User: How can a nanobody grip a surface where charged helices lie beside glycine-containing loops? The target is a DUF1801 domain-containing protein from a Paracoccaceae bacterium.

Target sequence: MLLDPHRLEEQLREATAIDTGVRDAYLTFAHARFPGETTVRPAGHGYIERELRFEAKGDWLYSAVLNQKWVLWYFRKPALNAGLIDPGETKERFPVSEETSRGEIKLRVRGSAEALAVLKWVGAE

Starting nanobody: QVQLQESGGGLVQAGGSLRLSCAVSGIISSTYIMYWYRQAPGKQRELVAIIKRAGPTNYADSAKGRFTISRDNTKNTVYLQMDNLKPEDTAVYYCNALRARGDYWGQGTQVTVSS

Backbone model:
Amino acid sequence: MLLDPHRLEEQLREATAIDTGVRDAYLTFAHARFPGETTVRPAGHGYIERELRFEAKGDWLYSAVLNQKWVLWYFRKPALNAGLIDPGETKERFPVSEETSRGEIKLRVRGSAEALAVLKWVGAE
Amino acid sequence: QVQLQESGGGLVQAGGSLRLSCAVSGIISSTYIMYWYRQAPGKQRELVAIIKRAGPTNYADSAKGRFTISRDNTKNTVYLQMDNLKPEDTAVYYCNALRARGDYWGQGTQVTVSS
């Protein structure tokens, strides 16, 4: 469930010069429907100005960070540690993904089709 | 060859119950993320329920509290128990098995809920 849709509109208004496909991917993530209690919250201050935080039961599971040329998607430690996704299978499913120095998995997403594939993988639509 | 075969659909009165089965062969369903989807005429396919490899389940809002996904590993079968059915639940129901290198679909089973 998307929280604070006014903040999402502000993010998109403030984020000029982003590619159309990237804007579409960000909106696809923002309107994701999870079959559980996961919420989507537009956030960001300072260094990370615009992101979506995917949170459930006090855990910050995923992040989608808006950039000009891609949405940077994170499979965060709480999701990996809870066994919600398998890191080995995730890297196989998205072979261009990268492991961060802290053991999270990040992926550059450039369009709605890629965003939908990520959402299906994490159990959303 | 991988096969997902849905069964248990049919005609039921509003308020009634059905149990759908997805018989799986050619793969071990407990090593896949298993989904139930549905598609009503003229509408987009929508997610209904998920059961993950480790056992956690999730439900779409429309199904929460009425539908239960489960798995019997000895029969390699996934179930969708549907209670308190409504005419809005009328759709073809599909079973889906997903892994990094496998995305398999059944042919679907029709559920029709009369008022």

Model: Charges need partners, while nonpolar groups and exposed backbone need a close fit. All structures and binding outcomes here are computed, with no measurements behind them. Each round changes the template, the best binder so far, and numbering is sequential along each chain.

User: Would D103->K in CDR3 be preferred over the template?

Model: No, the template is predicted to bind better. This reverses a charge, but neither design has a reliable pose to explain the result.

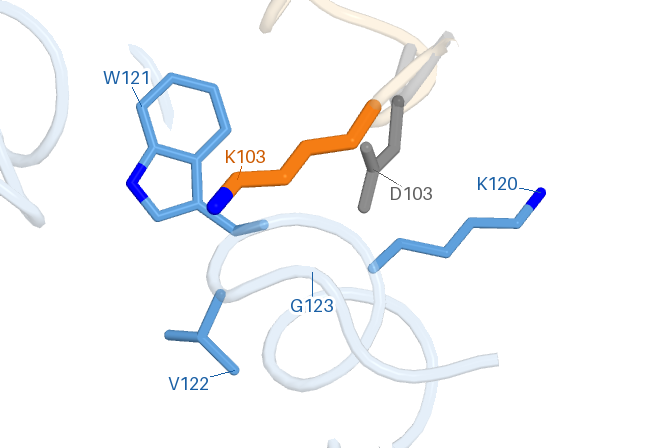
D103->K overlaid near target K120 and W121, with the old side chain gray, the new orange and target residues blue. Only one of the repeated predictions is pictured each time, with dashes for its possible hydrogen bonds; the text counts only contacts that most of the models share.

User: Is I33->S in CDR1 worse at binding?

Model: Yes, it is predicted to be worse. Serine removes hydrophobic bulk, though with both poses uncertain, no contact explains the loss.

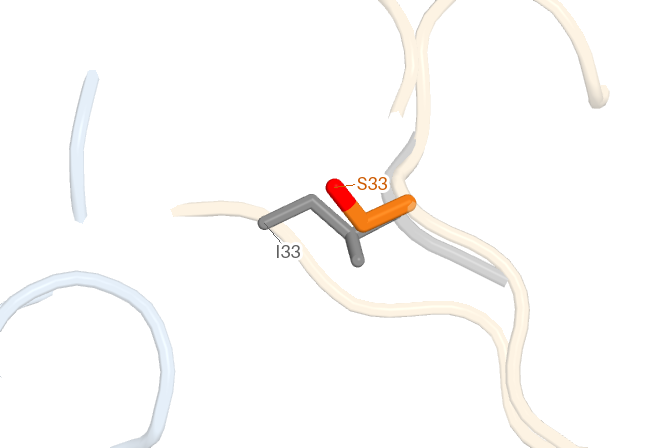
I33->S overlaid, with no target residue close enough to draw.

User: Tighter or looser after N96->T in CDR3?

Model: Looser, in the predictions. A branched alcohol replaces an amide, again without a dependable pose to interpret. The start remains the template.

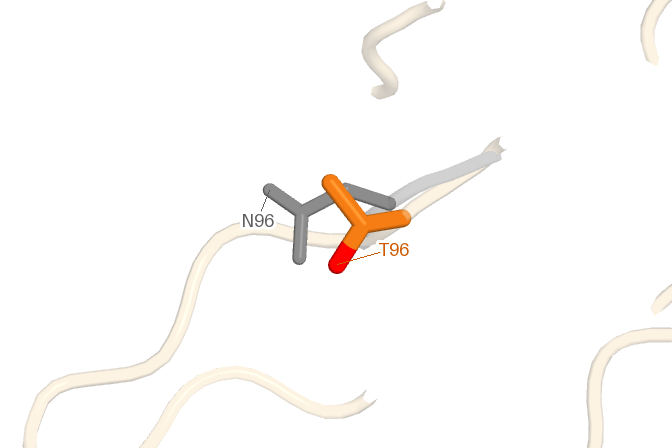
N96->T overlaid, with no target residue nearby.

User: How does Y59->Q/R101->K affect recognition?

Model: Predicted recognition improves, and this becomes the template. A pose emerges in which CDR3's K101 lies against target E92 and forms a salt bridge, while CDR2's Q59 makes no lasting contact. The charge pairing plausibly helps, but neither change can be credited alone.

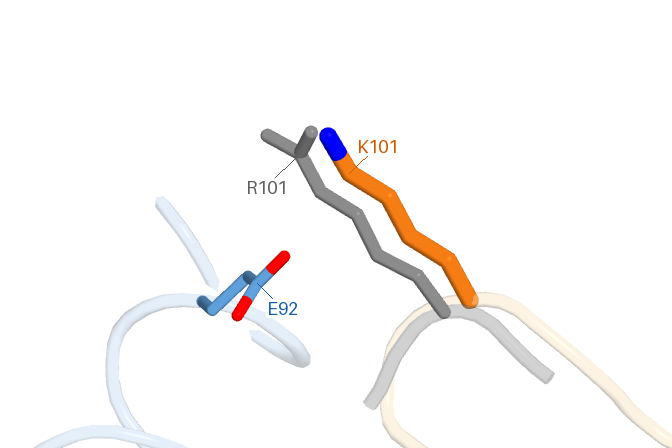
R101->K beside target E92.

User: Any binding benefit from Y35->E/L98->F?

Model: None; it is a large predicted liability. In the template, CDR1's Y35 rests on target K120 and hydrogen-bonds to its backbone, while CDR3's L98 sits against target K120 and W121. The variant has no reliable pose, and either change could be responsible.

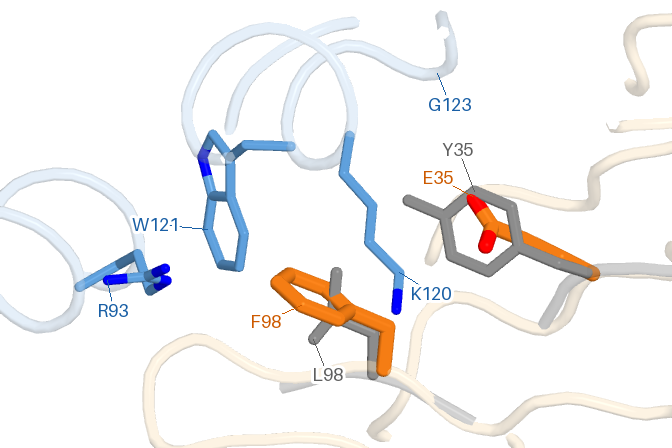
Y35->E/L98->F overlaid near target R93, K120, W121 and G123.

User: Would R99->F in CDR3 be preferred?

Model: No, neither is predicted to bind better, so the template stays. The salt bridge to target E89 gives way to glancing contact with target R93 and W121, and binder I50 gains packing against target P35. The bridge appears dispensable, or its loss is offset.

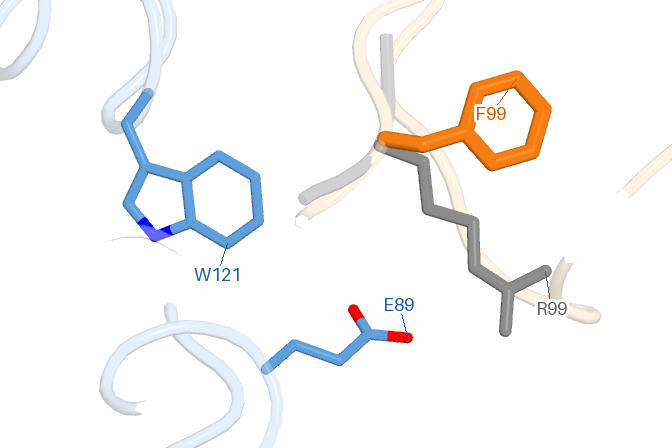
R99->F near target E89 and W121.

User: Is L98->R worse at binding?

Model: Yes, far worse by prediction, and the pose becomes uncertain. Leucine fits against target K120 and W121; arginine probably brings unwelcome positive charge beside that lysine.

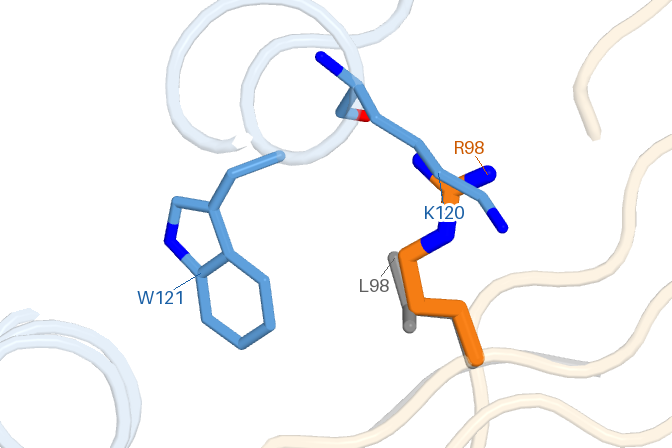
L98->R overlaid near target K120 and W121.

User: Tighter or looser after R53->H/L98->T?

Model: Much looser in the predictions, with no dependable pose. CDR2 gives up the arginine that pairs with target E89, and threonine offers target K120 and W121 less nonpolar surface than leucine. Either could matter.

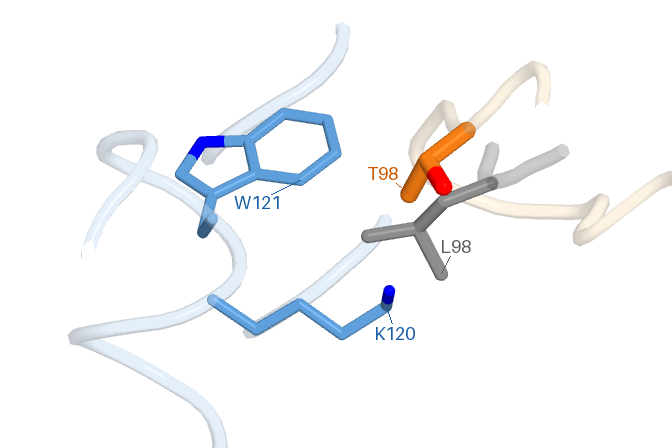
L98->T near target K120 and W121.

User: Help me understand what K52->F in CDR2 does to recognition.

Model: Predicted recognition improves greatly, making this the template. Lysine hydrogen-bonds to the backbone of target L84, whereas phenylalanine nestles against target L84, V122 and G123. A flat hydrophobic ring seems to suit these aliphatic side chains and the bare glycine. Framework K64 also gains a salt bridge to target E37.

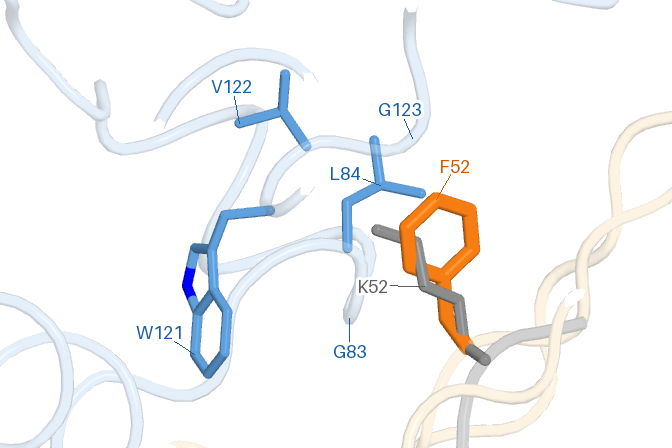
K52->F among target L84, V122 and G123.

User: Any benefit from F52->M/N96->P?

Model: None; predicted binding falls sharply and no reliable pose remains. Methionine removes the ring, and proline cannot reproduce N96's hydrogen bond to target K120. This round cannot separate the two.

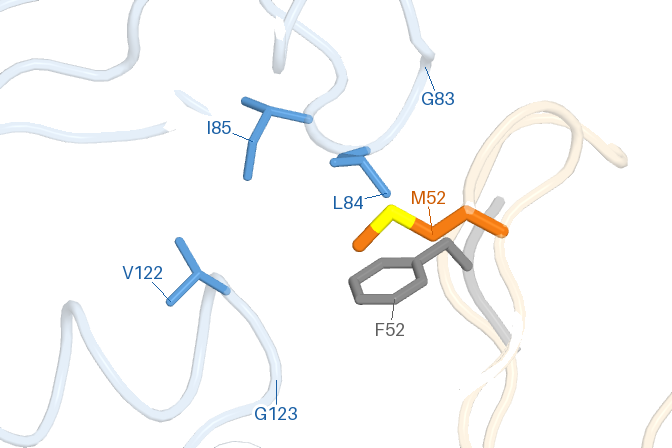
F52->M near target L84, V122 and G123.

User: Would D103->S be preferred?

Model: No, the template is predicted to bind far better. Aspartate forms a salt bridge with target K120, while serine keeps no stable contact, suggesting that the negative charge matters.

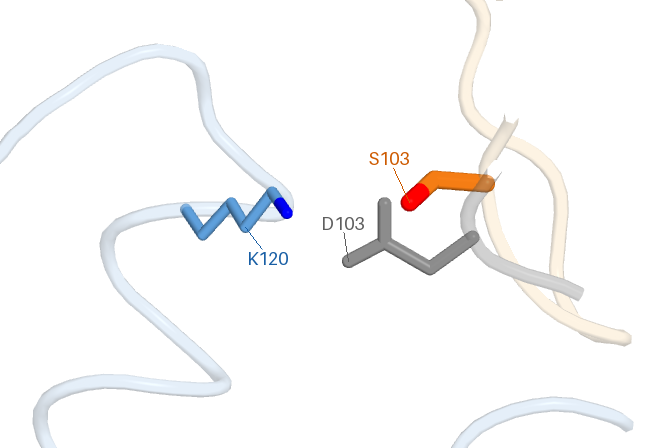
D103->S near target K120.

User: Is F52->M alone worse?

Model: Yes, it is predicted to be much worse, even without the proline. Methionine touches target P35 and G123, abandoning L84 and V122. Binder Y35, A54 and P56 also lose their packing on target K120, G83 and L84, respectively. Hydrophobicity apparently needs the ring's shape too.

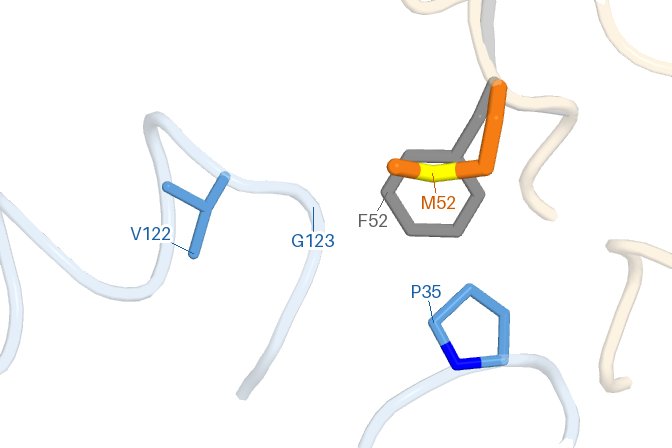
F52->M overlaid near target P35, V122 and G123.

User: Tighter or looser after F52->K/P56->T, both in CDR2?

Model: Far looser, as modelled. Lysine only grazes target L84, and threonine loses proline's contact with it. Binder A54 leaves target G83, the backbone hydrogen bond between binder Q59 and target G36 disappears, and so does binder K64's bridge to target E37. Ring loss probably contributes; threonine's share is unknown.

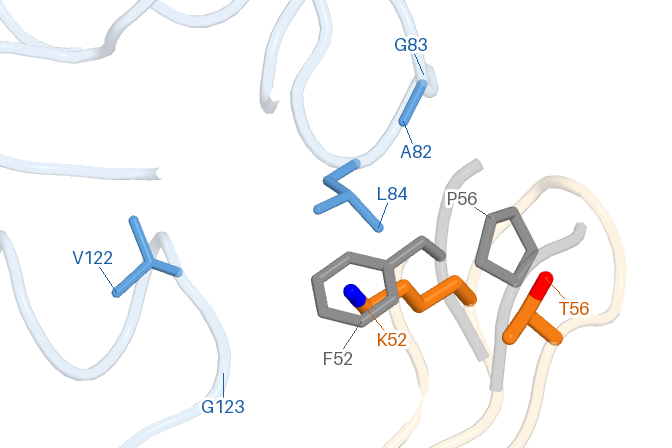
F52->K/P56->T near target G83, L84, V122 and G123.

User: What does Q59->Y/A100->G do to recognition?

Model: Predicted recognition suffers badly, and the pose becomes unreliable. In the template, Q59 bonds backbone to backbone with target G36. CDR3's A100 fits against target E89, E92 and R93, its backbone hydrogen-bonding to E89. Glycine may cost packing and rigidity, but the returning tyrosine could also hurt.

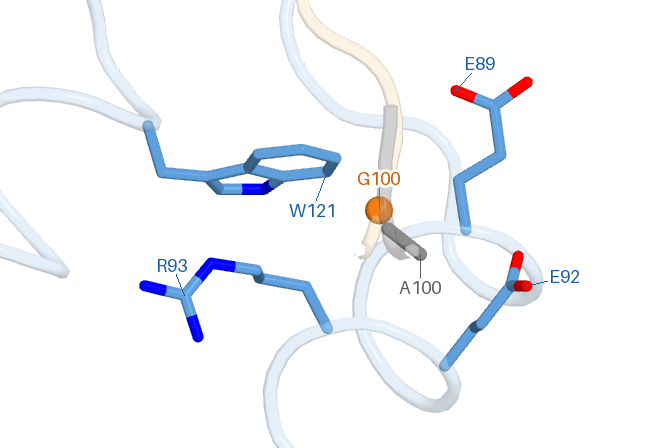
A100->G near target E89, E92 and R93.

User: Any benefit from N96->W?

Model: None; it is a major predicted liability. Tryptophan presses against target K120 without asparagine's hydrogen bond. Binder Y35 shifts its packing from target K120 to G123, and binder K101 loses its bridge to target E92. The bulk may disturb the surrounding fit.

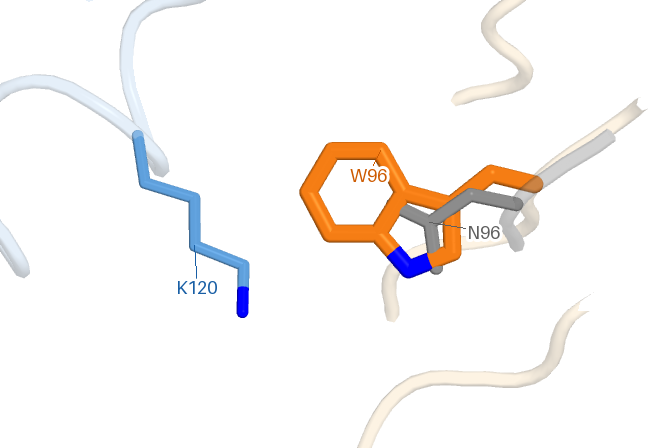
N96->W beside target K120.

User: Would F52->S be preferred?

Model: No, the template is expected to bind much better. Serine touches target L84 but seems too small to reach V122 and G123 as well. Binder T31 gains contact with target D86, but binder N96 and A100 lose their hydrogen bonds to target K120 and E89.

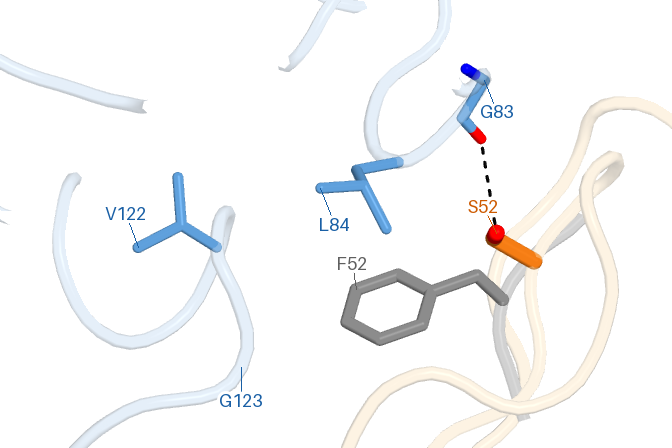
F52->S near target L84, V122 and G123.

User: Is F52->Y/A54->S worse?

Model: Yes, it is predicted to be worse. Tyrosine keeps target L84 but trades packing on V122 and G123 for a hydrogen bond to V122's backbone. CDR2's S54 stays against target G83 and adds a bond to its backbone, while binder I50 leaves target G123. The new bonds may not repay the lost packing and the burial of two hydroxyls, though neither change is isolated.

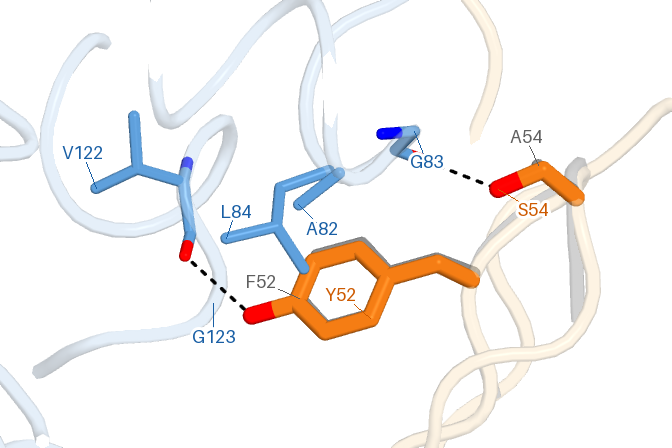
F52->Y/A54->S near target G83, L84, V122 and G123.

User: Tighter or looser after D103->E?

Model: Tighter, by prediction, so it becomes the template. Both acids form a salt bridge with target K120. Binder I33 now meets target W121 and binder P56 meets target G83, although binder K101 loses its bridge to target E92. Glutamate's extra reach may let the binder settle better while keeping the charge pair.

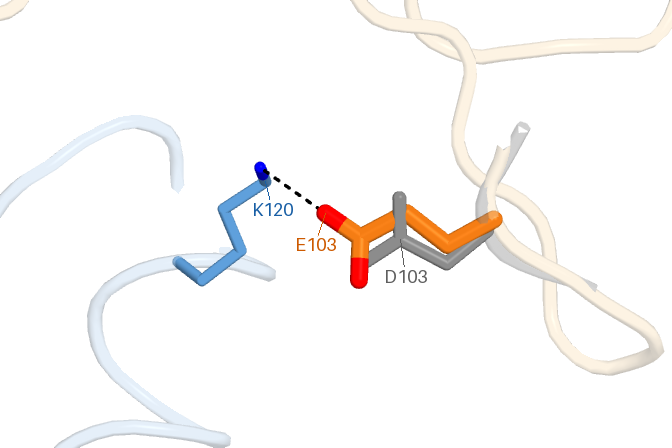
D103->E beside target K120.

User: How does R99->K affect recognition?

Model: Predicted recognition is essentially unchanged, and the template stays. Lysine rests against target E89 without arginine's salt bridge, while binder K101 regains its bridge to target E92. As with phenylalanine, this position appears tolerant.

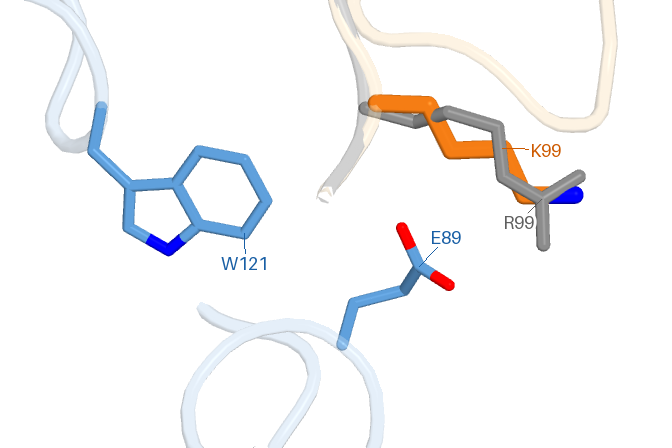
R99->K near target E89 and W121.

User: Which design is best overall?

Model: The one carrying K52->F/Y59->Q/R101->K/D103->E. It is predicted to bind far better than the start, and its modelled interface is confident.

Final sequence: QVQLQESGGGLVQAGGSLRLSCAVSGIISSTYIMYWYRQAPGKQRELVAIIFRAGPTNQADSAKGRFTISRDNTKNTVYLQMDNLKPEDTAVYYCNALRAKGEYWGQGTQVTVSS

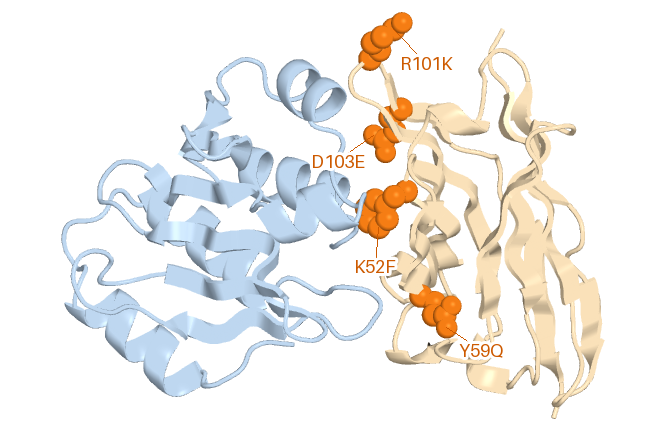
The final complex, with the target pale blue, the binder pale orange and the changed side chains as orange spheres.

User: What does this target want from a binder?

Model: The predictions favor phenylalanine at binder position 52, covering target L84, V122 and G123. Around target K120, they favor an acid at binder 103, preferably glutamate, a compact hydrogen-bonding asparagine at 96, and leucine at 98, which also meets target W121.

The modelled interface also uses binder Y35 against target K120, binder R53 paired with target D86 and E89, and binder A100 against target E89, E92 and R93. Binder Q59 and K101 meet target G36 and E92. These five are changed only in pairs, so their individual importance is uncertain. Binder 99 is more forgiving, accepting arginine, lysine or phenylalanine.

The predictions disfavor small or flexible side chains at binder 52, bulk at 96, positive charge at 98 and loss of the acid at 103.